# A minibinder against a DUF4387 domain-containing protein

The binder covered a stretch of β-sheet and an adjoining helical turn on its target, a DUF4387 domain-containing protein. On this surface, aliphatic and aromatic side chains lay among arginines and lysines. All structures and binding outcomes described here were predicted by computation, and none was measured.

Target sequence: MSKLVELASTIRSKNAGVDHITFDILFSDPAAYEQVKASHVLTPERVAGLYHVAPERVVRFVTFDPARAIKFTIRRDQPSGSPGEGDVMGSQQYAPLLDLEVSG

Starting binder, 71 residues: SEEEKKLLDEAVDLMHEAIKNGIDIETREYREYLVKVLKKKFPSFSDKEIEKLLERLFAFYNPDSEDYLEN

Modelled complex:
């Protein structure tokens, strides 16, 4: 078993408009990319569970083979910059992804 | 084609390295740089052909984009 952070070359998040956060998982090693896809560690349902959100809040989930990348988008409960928001840029939301265990 | 696939793989490698180094790959300056580097490595392609091949890659990396295509 490997952690996602050990297999991906870059894991990042960023605001997508005021209502959404997008996450990118990028792979420089094609074998690591295929391992992560085959493991199903990242699916819309698993992401919803990881972030404790209703499944319909995972509004986009894409594997994009030409770029060896996985992208997903979550709808915020509150717009970015709302009162009580600690991460107005959305750049710190990827942290729960780092330690996901990937089979293989 | 096989040569197009090689060009795209090289483009992805360059873009991922740039991201890793903190370079903003969504700028026109980076796009123009990438086309020049790829033209040098793959001289059988015109600049317009290279730009067309990269269109989906650049769309994919735009966090607000909904236009990239499924595999």
């Amino acid at each position: 078993m490997s952690k996602l952070v050990e297999l991906a070359s870059t894991i990042r998040s960023k605001n997508a408009g005021v209502d959404h956060i997008t996450f990118d998982i990028l792979f420089s090693d094609p074998a690591a990319y295929e391992q992560v896809k085959a493991s199903h560690v990242l699916t819309p349902e698993r992401v919803a569970g990881l972030y404790h959100v209703a499944p319909e809040r995972v509004v986009r989930f894409v594997t994009f083979d030409p770029a060896r990348a996985i992208k997903f988008t979550i709808r915020r409960d509150q717009p970015s910059g709302s009162p009580g928001e600690g991460d107005v840029m959305g750049s710190q939301q990827y942290a729960p992804l780092l330690d996901l265990e990937v089979s293989g | 084609s096989e040569e197009e696939k090689k060009l795209l793989d090289e483009a992805v490698d360059l873009m991922h390295e740039a991201i890793k180094n903190g370079i903003d790959i969504e700028t026109r300056e980076y796009r123009e740089y990438l086309v020049k580097v790829l033209k040098k490595k793959f001289p059988s392609f015109s600049d317009k052909e290279i730009e067309k091949l990269l269109e989906r890659l650049f769309a994919f990396y735009n966090p607000d984009s909904e236009d990239y295509l499924e595999n």

Each mutant was made from, and compared with, the best design up to that point, called the parent.

## 1. V to L at position 12 and R to L at position 56

Binder V12, in helix 1, rested against target A67 and R68, and binder R56, in helix 3, against target F64. Incorporating both leucines was predicted to reduce affinity, so the parent stayed. No reliable binding geometry emerged to show which replacement was responsible.

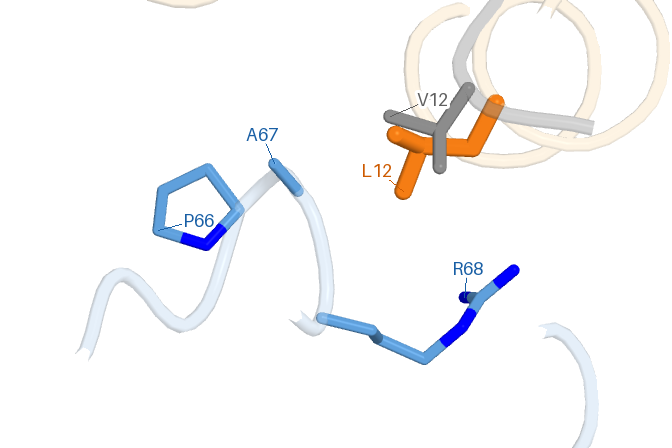
V to L at position 12 near target P66, A67 and R68, with the old side chain gray, the new one orange and target residues blue. These views use one predicted model apiece and draw its polar contacts as dashes; some don't hold up in repeat predictions, and the text doesn't count them.

## 2. D to F at position 9

Binder D9, in helix 1, formed a salt bridge with target R68. Carrying phenylalanine, the modelled complex appeared less stable than the parent's, and the replacement was dropped. Its placement was uncertain, but loss of the charge pair was a plausible cause.

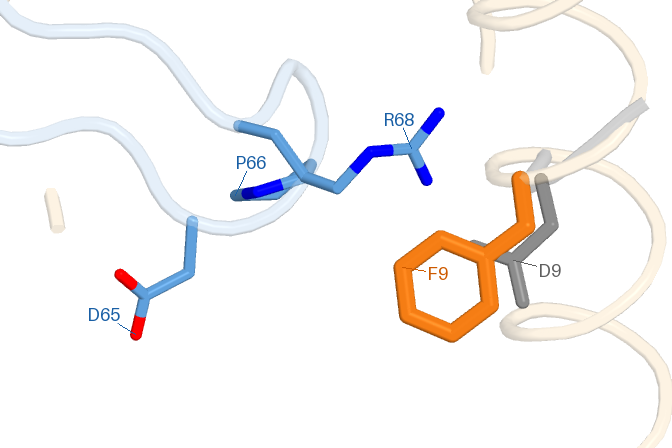
D to F at position 9, with target D65, P66 and R68.

## 3. L to F at position 57

Binder L57, in helix 3, lay on P66 and A67 of the target's helical turn. With phenylalanine, the binder was expected to bind about as tightly, and the parent stayed. The ring also reached target F64, but binder F60 and Y61 lost contact with target A67, perhaps cancelling the gain.

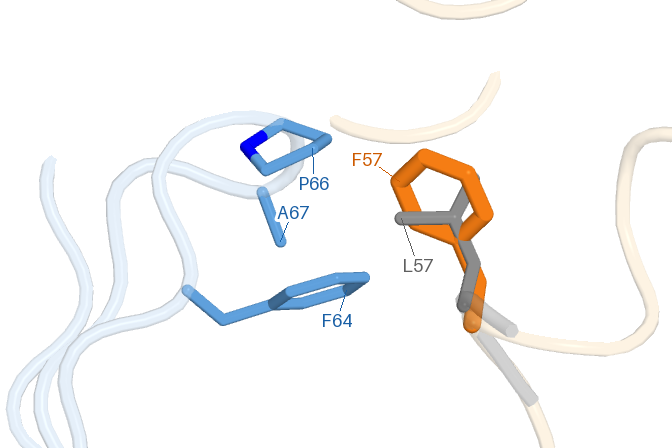
L to F at position 57, with target F64, P66 and A67.

## 4. H to F at position 16

Binder H16, in helix 1, touched target L26 and hydrogen-bonded to the backbone of target F27 and A67. Introduced here, phenylalanine was a severe setback for predicted binding and was discarded. No dependable structure resulted, but a phenyl ring cannot make those hydrogen bonds, which suggested that they mattered.

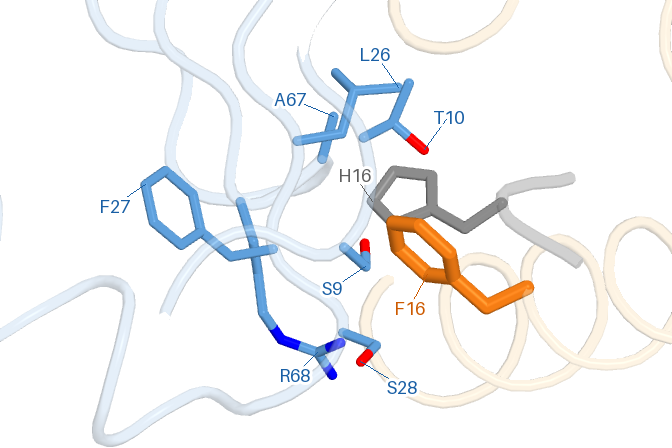
H to F at position 16, with target residues including L26, F27 and A67.

## 5. L to R at position 8 and V to A at position 12

In helix 1, binder L8 had no lasting target contact, while V12 met target A67 and R68. This mutant was predicted to bind more avidly and became the parent. Binder A12 only grazed the target, and R8 found no steady partner. Elsewhere, binder I19 reached target R12 and binder E26 paired with target K14. The smaller alanine may have let the helix settle differently, although this mutant could not separate the two replacements.

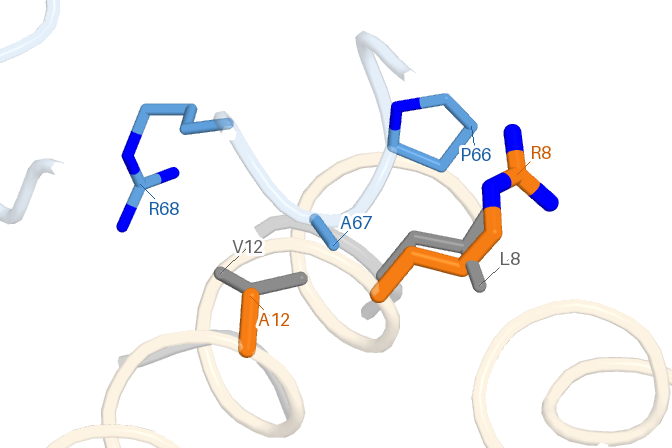
V to A at position 12 and L to R at position 8, with target P66, A67 and R68.

## 6. F to K at position 60 and S to D at position 65

Binder F60, in helix 3, nestled among target F64, A67, A69 and K71, while the binder's loop residue S65 brushed target R60. With both replacements, the prediction was that the binder might well bind far less avidly, and neither was kept. The geometry was unresolved, though a charge in the largely nonpolar seat of F60 seemed the likelier cause.

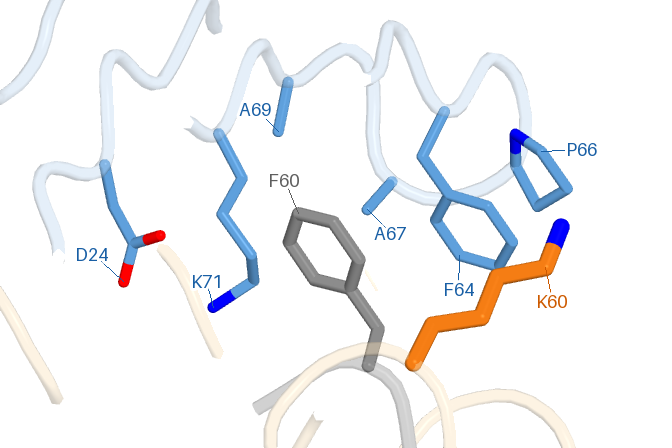
F to K at position 60, overlaid on the parent's pose, with target residues including F64, A69 and K71.

## 7. Y to F at position 61

Binder Y61, in helix 3, leaned on target L26. Incorporating phenylalanine left predicted affinity about unchanged, so tyrosine stayed. The new ring touched target L26 and A67, and the hydroxyl seemed dispensable.

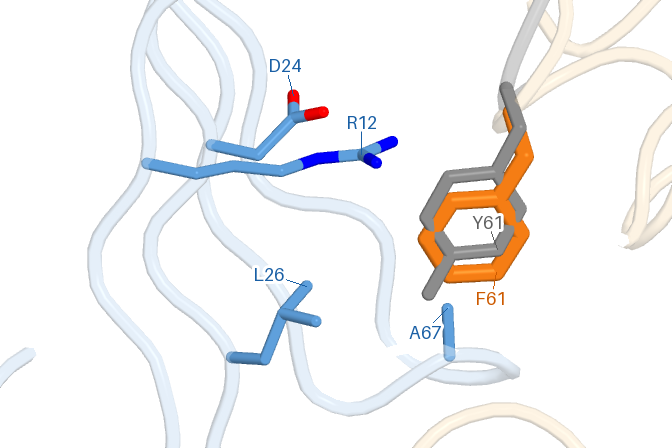
Y to F at position 61, with target R12, D24, L26 and A67.

## 8. L to F at position 57

Binder L57 still lay on target P66 and A67, now in a parent bearing R8 and A12. Carrying phenylalanine, the modelled complex appeared more stable, and this mutant became the parent. The ring again reached target F64, while binder A12 settled onto target A67 and binder F60 onto target V62. Because the same replacement had been neutral in mutant 3, alanine at position 12 may have made room for it.

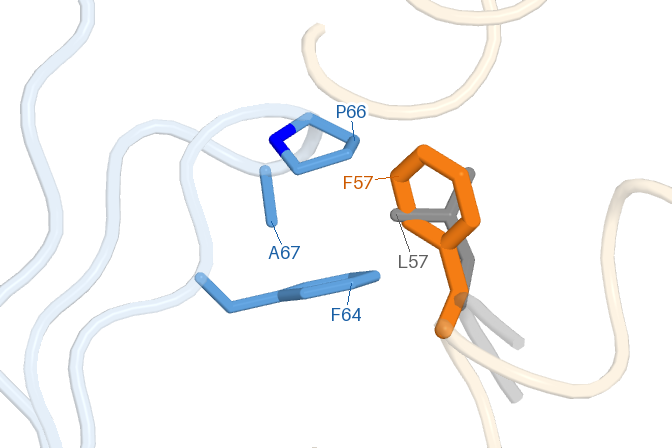
L to F at position 57, with target F64, P66 and A67.

## 9. A to V at position 12 and F to L at position 57

Binder A12 and F57 both touched target A67, and F57 also covered target F64 and P66. With both original residues restored, the binder was expected to bind much less tightly, and the parent stood. Valine still met target A67, but leucine fell short of target F64. The pairing of a small side chain with a large ring apparently suited the turn better.

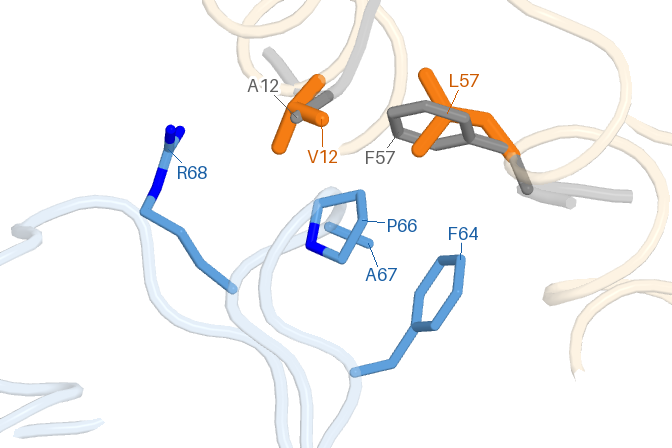
F to L at position 57 and A to V at position 12, with target F64, P66, A67 and R68.

## 10. R to L at position 8

Binder R8 made only glancing contact with target P66. Reintroduced alone, leucine was a setback for predicted binding, so arginine remained. Leucine lay more fully against that proline, but binder I19 lost target R12. Arginine thus appeared to contribute, though its own contacts did not explain how.

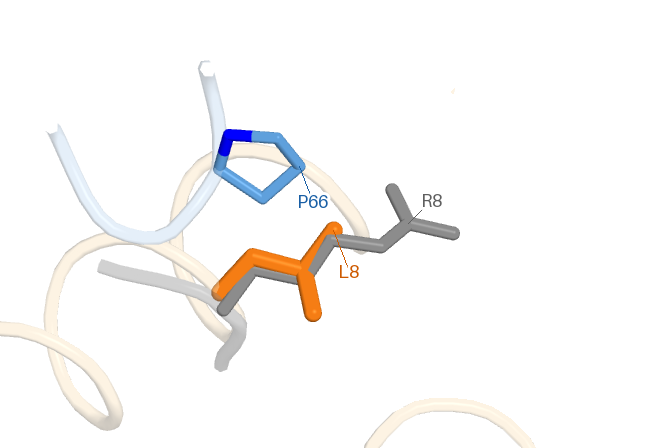
R to L at position 8, with target P66.

## 11. N to R at position 62 and P to G at position 63

Binder N62, ending helix 3, skimmed target R60, and P63 in the following loop touched target A16. This mutant was predicted to bind more avidly and became the parent. Binder R62 had no steady partner and G63 merely brushed target K71, so the contacts left the gain unexplained. Glycine may have relaxed the loop, but neither replacement was tested alone.

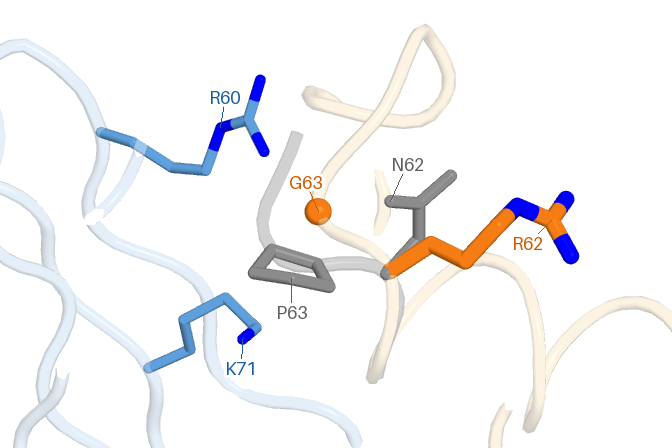
P to G at position 63 and N to R at position 62, with the old binder overlaid on the new pose near target R60 and K71.

## 12. N to H at position 71

The binder's last residue, N71, scarcely reached target T63. With histidine, the prediction was that it might well bind just as before, and the parent stayed. Histidine found no lasting contact, as might be expected of a loose terminus. Binder D64 gained salt bridges to target R12 and K71, possibly offset by its approach to the like-charged target D24.

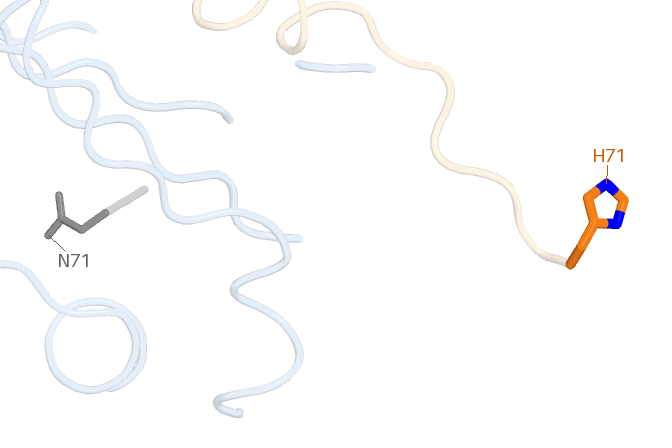
N to H at position 71, with the old binder overlaid on the new pose and no target residue near enough to draw.

## 13. D to F at position 13 and I to V at position 19

In helix 1, binder D13 formed a salt bridge with target R68, and I19 lay against target R12 and L26. Incorporating both replacements was predicted to reduce affinity sharply, and they were dropped. Valine kept its neighbours whereas phenylalanine found none, which pointed to the lost salt bridge without proving it responsible.

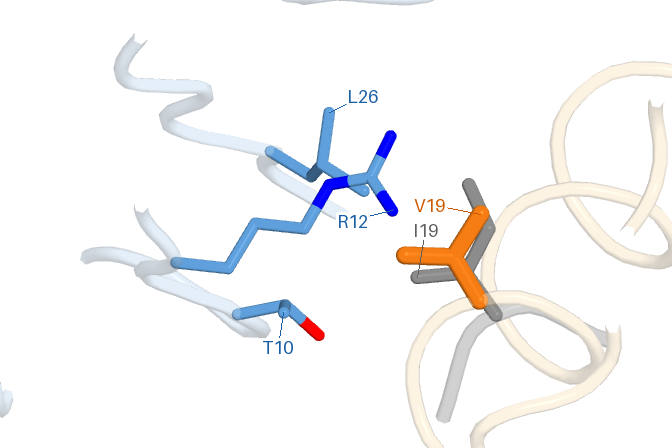
I to V at position 19, with target T10, R12 and L26.

## 14. G to W at position 63 and E to W at position 70

In the binder's terminal loop, G63 lightly touched target K71 and E70 had no steady partner. Carrying both tryptophans, the modelled complex appeared far less stable, and the parent stood. Yet binder W63 spread over target R12, S13, K14 and T22, and binder W70 over target V59 and V62. These added contacts did not explain the loss; the bulky rings may have strained the loop.

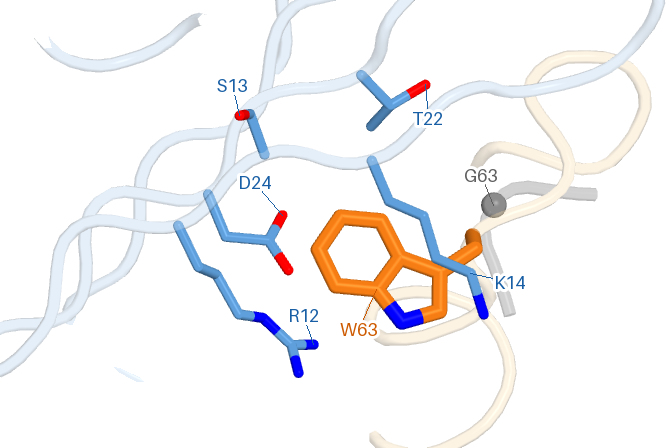
G to W at position 63, with the old binder overlaid on the new pose near target R12, S13, K14, T22 and D24.

## 15. R to L at position 8 and R to V at position 56

Binder R8 grazed target P66, and binder R56 lay on target F64. With both arginines replaced, the binder was expected to bind much less tightly, so both stayed. The new side chains kept those contacts, although binder Y61 lost target L26. Leucine had already been unfavorable in mutant 10, leaving valine's share uncertain.

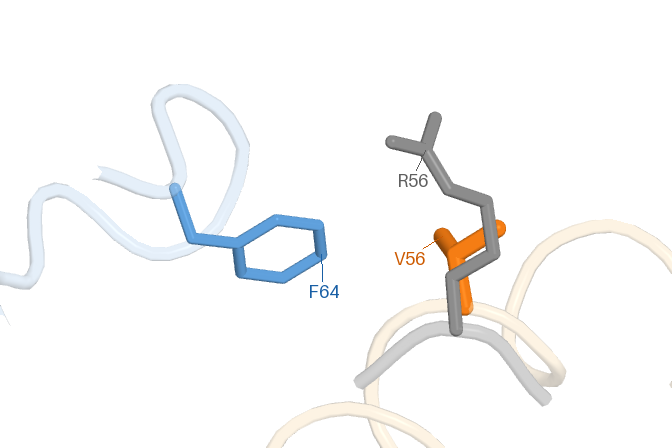
R to V at position 56, with target F64.

## 16. E to W at position 26 and D to E at position 64

In the binder's loops, E26 formed a salt bridge with target K14, and D64 just reached target R60. Introduced together, the replacements were a major setback for predicted binding and were discarded. No trustworthy arrangement emerged, but losing the salt bridge seemed a likelier cause than lengthening an acidic side chain.

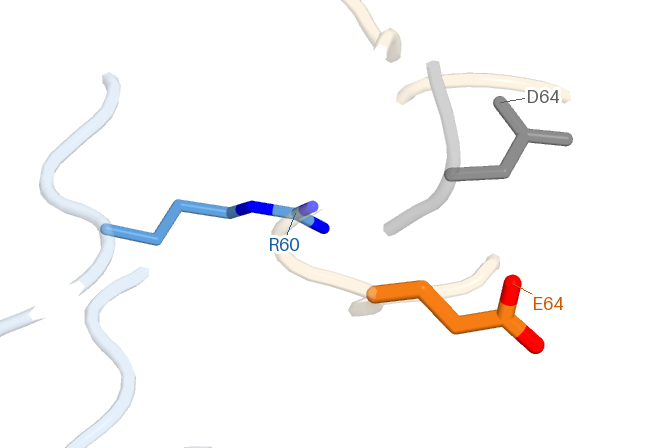
D to E at position 64, overlaid on the parent's pose, with target R60.

## The final design and the target's preferences

Mutant 11 was the best design, with far better predicted binding than the start. It carried L to R at position 8, V to A at 12, L to F at 57, N to R at 62 and P to G at 63.

Final sequence: SEEEKKLRDEAADLMHEAIKNGIDIETREYREYLVKVLKKKFPSFSDKEIEKLLERFFAFYRGDSEDYLEN

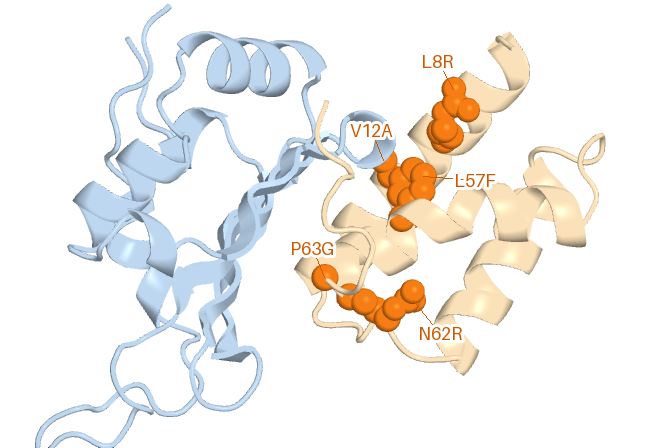
The final complex, with the target pale blue, the binder pale orange and side chains that differ from the start as orange spheres.

The predictions favored an aromatic core, with binder F57 and F60 around target F64 and a small residue at position 12 against target A67. Beside target L26, they favored a hydrogen-bonding histidine at binder position 16 and accepted either tyrosine or phenylalanine at 61. Around this core, acids faced the target's basic residues: binder D9 and D13 paired with target R68, binder E26 with target K14, and binder D67, never varied, with target R60. Arginine at binder position 8 and the pair R62 and G63 were favored despite little direct contact, and binder R56 remained against target F64.

The predictions disfavored trading salt-bridging acids or the histidine for hydrophobic rings. On the evidence of double replacements only, they also disfavored lysine at position 60, aliphatic residues at 56 and tryptophans in the terminal loop.